Our target is a phosphoesterase.

Target sequence: MTRIGLLSDTHSYWDDRYAEYFSECDEIWHAGDICSVALAEKLNEIAPLQAVCGNCDGGDLRRMYPQILRFKCEDADVLIKHIGGYPGHYDRSIAARLYASPPDLFISGHSHILKIQYDPTLSCLHINPGAAGIQGWQQVRTLVRFTVEGKRFENIEVIELGERSASKKGC

Starting minibinder sequence: VLTLKINPLSPDEFIATMTYRNGGQTITHTLIVRRRRNGDDDDDVFVVEFTDDVDSSLSSMSEETRERFLRLLRRAFDIIVALPQ

Computed backbone of the complex, before any changes:
């Protein structure tokens, strides 16, 4: 059993509650638009960080993290890509890969919209954890936690951190 | 902070736990969501039952907190419908 803390689109904004809610996680996964090396380093101090670069990530972050990340967690095959779309409407940059070699879990970000959806054609769970940062047009900040056991994704938690009070450009 | 946790009990039965803070206290509401299959067609019906007195808690929440709670309730339903059996 592996306990996962999942977030996306932090846009350089650090919230002490990331540490609070991920303190018991075995791994942290970030779906892109990190926008700060310091933020990535702080997350990695809490637990080992798996991350991808998003459209706003540049400089040192592009040297530290890939644009597409695929790995095993327990027995589950996990694919993370920042601009990935959702079931039935996968982004053109990843769709062929998803249909040719479906993962058990596909994670994306970018839209800042929390969505958890199963694709029965691919037998693949899709998660977009929404935005954890304060930047963007979406009103609600979110984190996701879950456990991986074998190929199963269990104990799914959505943590709503609150409304975005001001727009700040982190990237 | 509002949290929502979804746990399957069976292919057709789910527990959703919603937690929020009120005056430094953590308050938790629990509901059971049951899928009922409609005869010969593919239209599933979901029945929601609160296991506690959520109506009293909703009345005491601020309007902002109540709106966020109801949004998380809708998310719980959407997630449950989308999860594999």
């Amino acid at each position: 059993m592996t306990r996962i803390g999942l977030l996306s689109d932090t846009h350089s904004y650090w919230d002490d509650r990331y540490a609070e809610y991920f303190s018991e996680c075995d791994e942290i996964w970030h779906a892109g638009d990190i926008c700060s090396v310091a933020l990535a380093e702080k997350l990695n101090e809490i637990a080992p960080l798996q991350a991808v670069c998003g459209n706003c990530d540049g400089g040192d972050l592009r040297r530290m993290y890939p644009q597409i990340l695929r790995f095993k967690c327990e027995d589950a095959d996990v694919l993370i890509k920042h601009i990935g779309g959702y079931p039935g409407h996968y982004d053109r940059s990843i769709a062929a890969r998803l249909y040719a070699s479906p993962p058990d879990l596909f994670i994306s970000g970018h839209s800042h919209i929390l969505k958890i959806q199963y694709d029965p054609t691919l037998s693949c769970l899709h998660i977009n954890p929404g935005a954890a940062g304060i930047q963007g047009w979406q009103q609600v900040r979110t984190l996701v936690r879950f456990t991986v056991e074998g190929k199963r994704f269990e104990n799914i938690e959505v943590i709503e951190l609150g409304e975005r009070s001001a727009s700040k450009k982190g990237c | 902070v509002l949290t929502l946790k979804i746990n399957p009990l069976s292919p057709d039965e789910f527990i959703a736990t919603m937690t929020y803070r009120n005056g430094g206290q953590t308050i938790t509401h629990t509901l059971i969501v049951r899928r009922r299959r409609n005869g010969d067609d593919d239209d599933d019906v979901f029945v929601v039952e609160f296991t506690d007195d959520v109506d009293s808690s909703l009345s005491s929440m601020s309007e902002e907190t109540r709106e966020r709670f109801l949004r998380l309730l809708r998310r719980a339903f959407d997630i449950i419908v989308a999860l594999p059996q």

Every structure and outcome here is a computed prediction, and none has been confirmed by experiment.

## Variant 1: L4->F and N7->R

The model suggests that L4->F with N7->R lowers affinity for the target. Both positions lie on the binder's first strand, where L4 makes a backbone hydrogen bond with the target's V158 and N7 hydrogen-bonds to the target's N155. The variant has no reliable docked structure. Larger side chains may disturb this strand pairing, but we can't say which mutation is responsible.

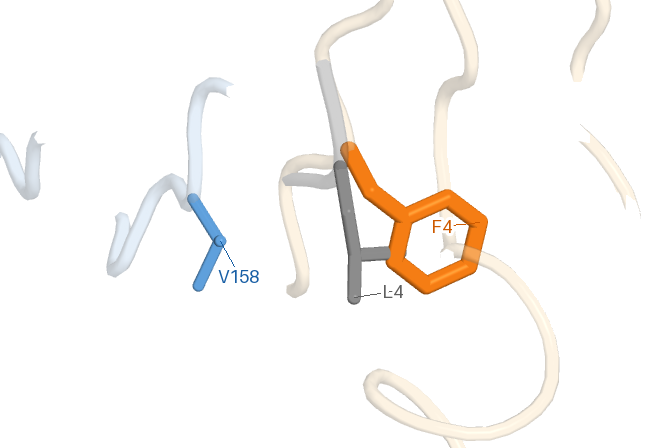
L4->F beside the target's V158, with the old side chain in gray, the new one in orange and target residues in blue. Each close-up shows one of several predicted models, with close polar atoms joined by dashes; only those that persist from model to model count as bonds in the text.

## Variant 2: L2->Y and R68->H

Set against the current lead, still the starting design, L2->Y with R68->H is predicted to perform about equally. On the first strand, Y2 keeps the backbone hydrogen bond that L2 makes with the target's E160. On the second helix, R68 has a salt bridge to that same glutamate, while the shorter H68 only grazes the target's E163. That bridge appears dispensable, at least alongside Y2. We keep neither mutation.

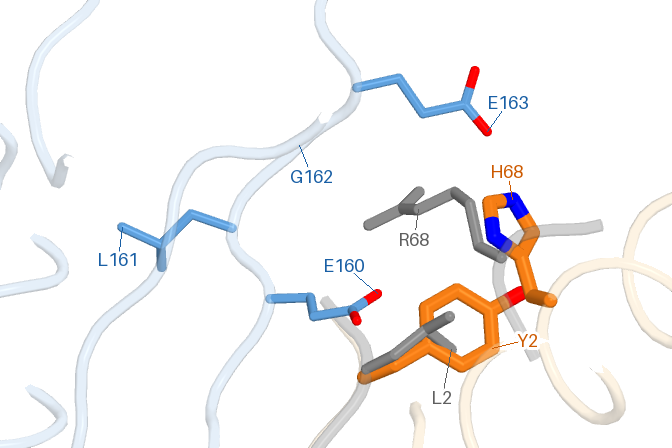
L2->Y and R68->H near target residues E160 to E163.

## Variant 3: L4->K and K5->Q

It seems that L4->K with K5->Q is unfavorable to predicted binding. In the current lead, L4 pairs with the target's V158, and K5 lies against the target's N155 and E157. The variant can't be placed with confidence. Putting a charge near a valine and removing one beside a glutamate could each be costly.

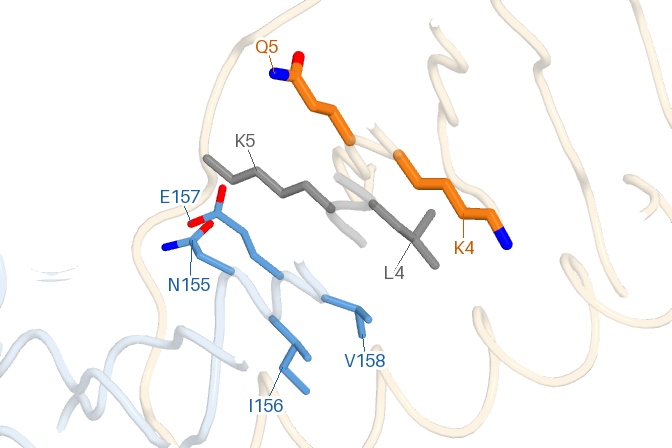
L4->K and K5->Q laid onto the earlier design's pose, beside target residues N155 to V158.

## Variant 4: R68->M and R71->S

With R68->M and R71->S, the binder is expected to associate less readily. Both arginines reach from the second helix to form salt bridges with the target's E160, and R71 also rests on the target's V140. Neither replacement is charged, and no dependable complex emerges. Since variant 2 tolerates losing R68, the trouble may be losing R71, or both together.

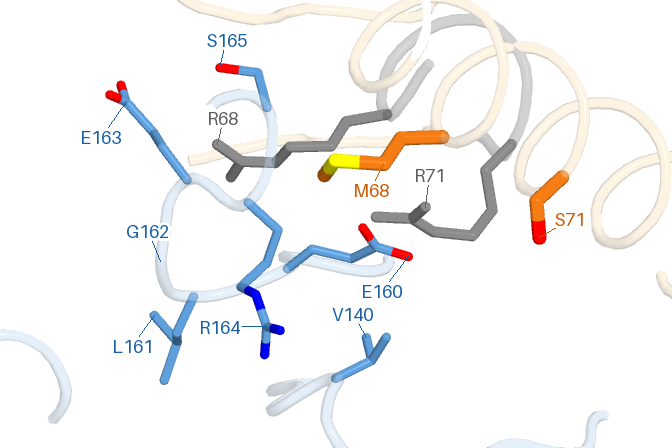
R68->M and R71->S near the target's V140 and E160 to S165.

## Variant 5: E64->Q and L83->P

E64->Q and L83->P leave modelled affinity about where it was. Position 64, on the second helix, makes no consistent target contact with either side chain. L83, in the loop after that helix, only brushes the target's Y118, L125 and I156, and proline gives up even that. The binder's V1 and P84 also lose their contacts with the target's R17 and Y118, respectively. These contacts apparently contribute little, and the current lead stays.

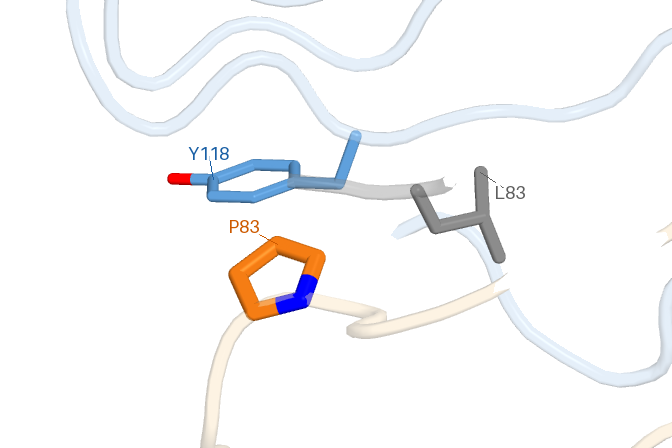
L83->P near the target's Y118, with the old binder laid onto the new pose.

## Variant 6: D42->G and A82->S

The pair D42->G and A82->S roughly matches the current lead in the prediction. Position 42 is in a loop and has no stable target contact before or after. At the end of the second helix, S82 does what A82 does, sitting against the target's Q117 and making a backbone hydrogen bond with the target's Y118. Neither mutation is carried forward.

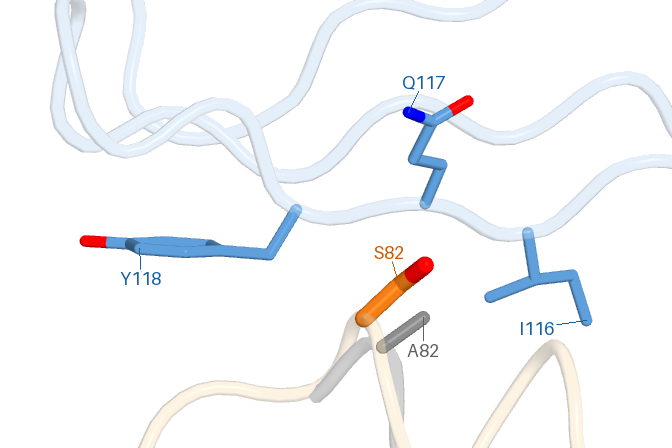
A82->S beside the target's I116, Q117 and Y118.

## Variant 7: L2->Q and L4->R

Placed in the current lead, L2->Q and L4->R appear to weaken predicted binding. These leucines pair through their backbones with the target's E160 and V158, and with polar replacements the docking becomes uncertain. Phenylalanine, lysine and arginine at position 4 have now each been part of a poorer variant. That suggests leucine's size and nonpolar character suit the spot, although each test includes a second mutation.

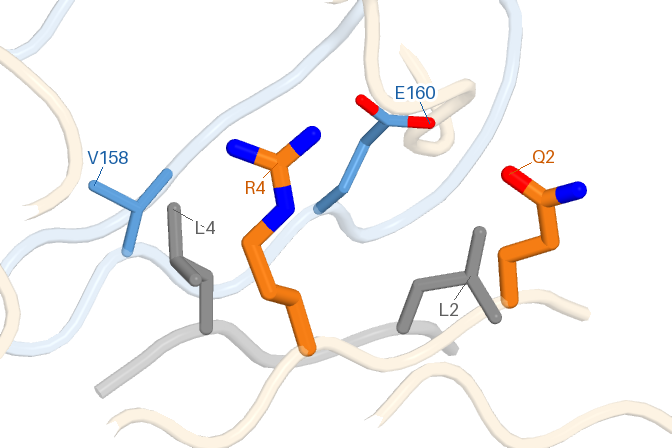
L2->Q and L4->R laid onto the earlier design's pose, beside the target's V158 and E160.

## Variant 8: N7->T and R68->Y

The variant carrying N7->T and R68->Y is predicted to bind less readily. It replaces the asparagine that hydrogen-bonds to the target's N155 and an arginine that bridges to the target's E160, and it finds no convincing placement. Threonine may be too short, or tyrosine too bulky. This is the second poorer variant with N7 changed, but the pairing leaves the cause open.

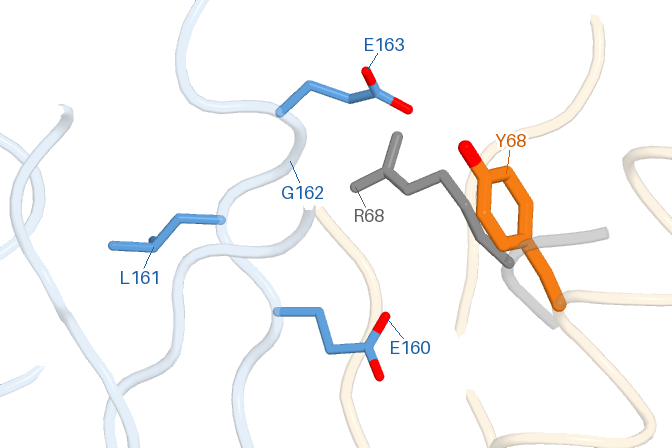
R68->Y near target residues E160 to E163.

## Variant 9: R71->K and L72->R

According to the model, R71->K with L72->R reduces affinity. In the current lead, R71 touches the target's V140 and bridges to its E160, while L72 rests against E160 too. More positive charge near a glutamate sounds attractive, yet the variant yields no trustworthy complex. Perhaps lysine can't reproduce arginine's geometry, or position 72 needs to stay nonpolar.

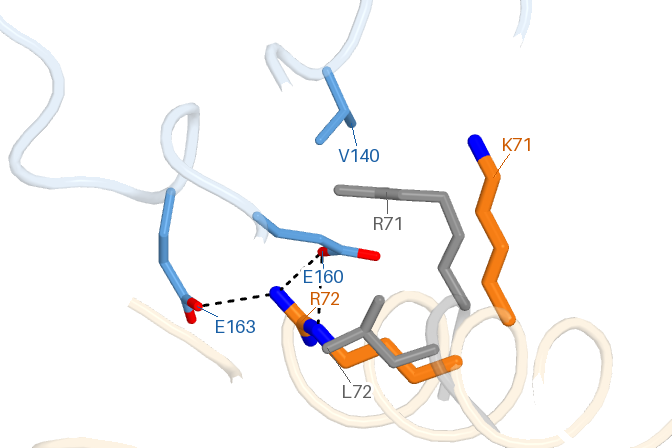
R71->K and L72->R near the target's V140, E160 and E163.

## Variant 10: T3->I and L83->F

Together, T3->I and L83->F outperform the current lead in the prediction. On the first strand, T3 lies against the target's I159, and I3 keeps that contact while reaching the target's Y21. Isoleucine retains threonine's strand-friendly branching and swaps its hydroxyl for more nonpolar surface. In the terminal loop, F83 settles onto the target's I156, which leucine only skims. Better hydrophobic packing plausibly explains the gain, though we can't divide the credit. This variant becomes the current lead.

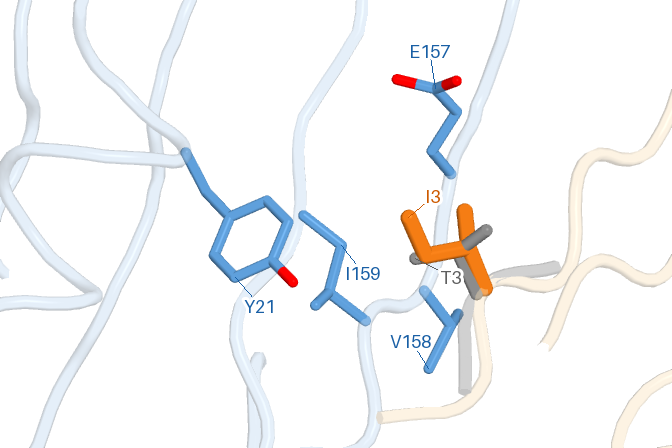
T3->I beside the target's Y21 and E157 to I159.

## Variant 11: I3->H and F83->M

I3->H with F83->M looks unfavorable to computed binding. We give up isoleucine against the target's Y21 and I159, and phenylalanine against its I156, and the model no longer settles on a bound arrangement. Histidine is more polar and methionine more flexible, so either might fit these hydrophobic surfaces less well.

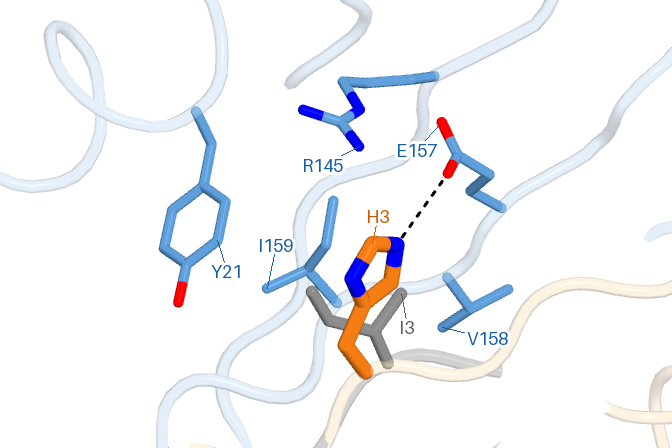
I3->H among the target's Y21, R145 and E157 to I159.

## Variant 12: E64->K and P84->R

With E64->K and P84->R, the binder is expected to associate about as readily as the current lead. K64 reaches the target's E163, where the glutamate has no regular contact. In the terminal loop, R84 loses the contact that proline makes with the target's Y118. A gain and a loss may cancel, or both may be minor. We keep neither mutation.

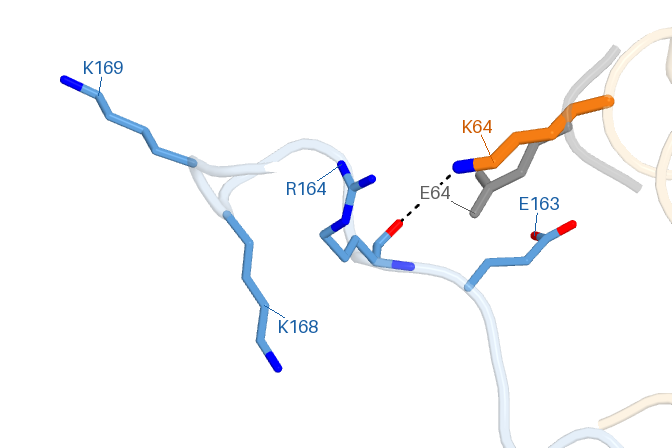
E64->K near the target's E163, R164, K168 and K169.

## Variant 13: N22->E and R75->K

The model suggests that N22->E and R75->K leave affinity essentially unchanged. Position 22, on the second strand, has no lasting target contact either way. R75, on the second helix, bridges to the target's E160 in the starting design, but in the current lead it lies against the target's L114. Lysine keeps that contact and adds a hydrogen bond to the L114 backbone, with no evident benefit. The current lead stays.

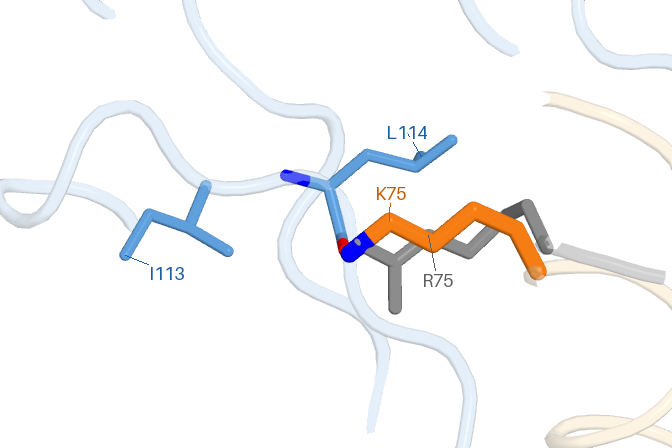
R75->K beside the target's I113 and L114.

## Variant 14: R75->T and A82->S

R75->T combined with A82->S is predicted to outperform the current lead by a wide margin. T75 only grazes the target's L114, where arginine rests fully against it. S82 stays against the target's Q117 and hydrogen-bonds to the backbone of its Y118, now possibly through the hydroxyl.

The interface also shifts elsewhere. The binder's L4 and L72 gain packing against the target's V158, and N7 against its N155. The binder's V1 and I3 leave the target's Y21, and R68 loses a hydrogen bond to the target's E160 backbone.

A smaller residue at 75 may let the binder seat more snugly. A82->S shows no benefit in variant 6, which points toward T75, but the background differs and the two may cooperate. Both enter the current lead.

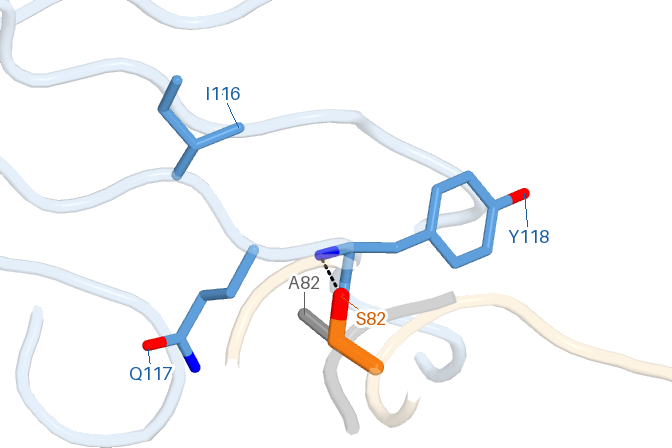
A82->S next to target residues I116 to Y118.

## Variant 15: L2->I and V81->I

It seems that L2->I with V81->I is strongly unfavorable to predicted binding. I2 keeps the backbone hydrogen bond with the target's E160, and position 81, on the second helix, has no steady contact in either form. Those local contacts don't explain the drop. Farther away, the binder's L72 moves from the target's V158 to E160, and N7 loses its hold on the target's N155, so the binder may be seated differently.

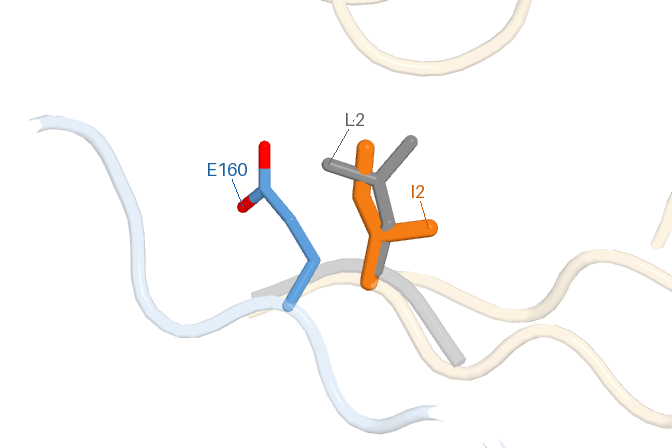
L2->I beside the target's E160.

## Variant 16: L2->I and E64->R

The L2->I and E64->R variant is expected to bind about as readily as the current lead. I2 again preserves the backbone pairing with the target's E160. E64 just brushes the target's S165, whereas R64 forms a salt bridge with its E163. Meanwhile, the binder's V1 regains the target's Y21, and R71 loses its bridge to E160. The new bridge may offset a cost from I2. We leave the current lead as it is.

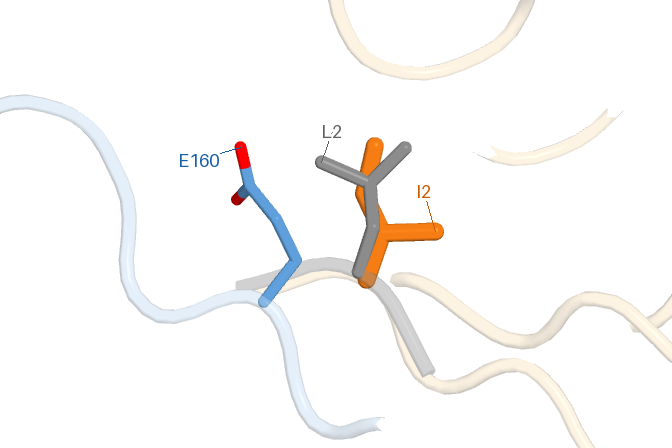
L2->I with the target's E160 drawn alongside.

## Variant 17: L2->I and T17->I

L2->I with T17->I lowers modelled affinity sharply. I2 still pairs with the target's E160, and position 17, on the second strand, makes no consistent target contact before or after. Elsewhere, the binder's V1, L72 and T75 gain packing on the target's Y21, E160 and L114, respectively, while L4 loses its packing on V158 and N7 leaves N155. I2 is common to both large drops, so its branching may alter how the strand sits, although it is never tested alone.

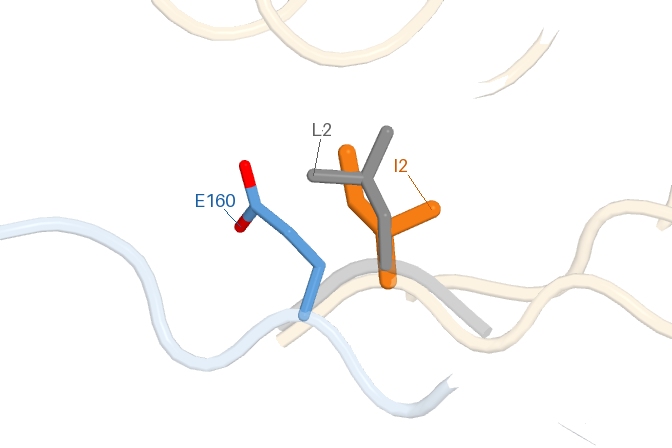
L2->I next to E160 of the target.

## Variant 18: P8->R and E64->R

In the prediction, P8->R with E64->R outperforms the current lead. Position 8, on the first strand, has no steady target contact as proline or arginine. R64 replaces a glancing contact with the target's S165 by packing against its E163 and forming a salt bridge there. That charge match is the likeliest explanation, though an indirect effect of R8 remains possible. The binder's N7 loses its contacts with the target's N155, so these appear not to be essential. Both mutations are kept.

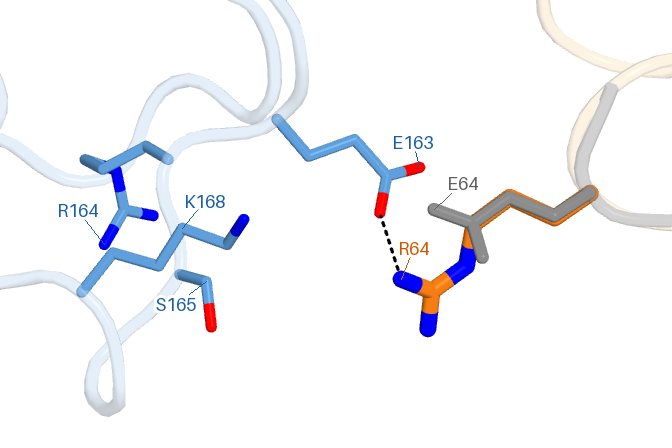
E64->R near the target's E163, R164, S165 and K168.

## The final design and the target's preferences

Variant 18 is the best design overall and is predicted to bind far better than the start, with a confidently modelled interface. It carries T3->I, P8->R, E64->R, R75->T, A82->S and L83->F.

Final sequence: VLILKINRLSPDEFIATMTYRNGGQTITHTLIVRRRRNGDDDDDVFVVEFTDDVDSSLSSMSERTRERFLRLLRTAFDIIVSFPQ

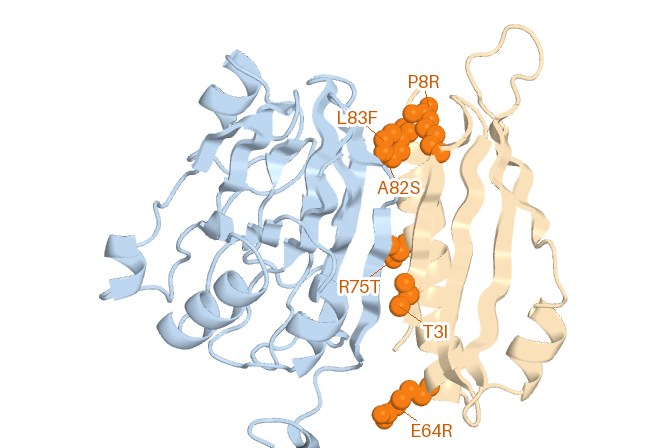
The final complex, with the target in pale blue, the binder in pale orange and side chains that differ from the start as orange spheres.

The predictions favor a binder strand that pairs with the target's edge, with L2, L4 and I6 making backbone hydrogen bonds to the target's E160, V158 and I156. Along it, they favor isoleucine at 3 against the target's I159 and leucine at 4 against V158, while K5 lies across the target's N155 and E157.

On the second helix, they favor arginines facing the target's acids: R64 at E163, and R68 and R71 at E160. Nonpolar L72 and I79 cover the target's V158 and I116. Threonine at 75 is favored together with serine at 82, which meets the target's Q117 and Y118. Just beyond, aromatic F83 ends up against the target's Y118 and L125.

The predictions argue against charged or aromatic residues at 4, histidine at 3 with methionine at 83, arginine at 72 with lysine at 71, and removing R68 and R71 together. They also suggest caution with isoleucine at 2. Each warning comes from paired mutations, so the blame on any single residue remains an inference.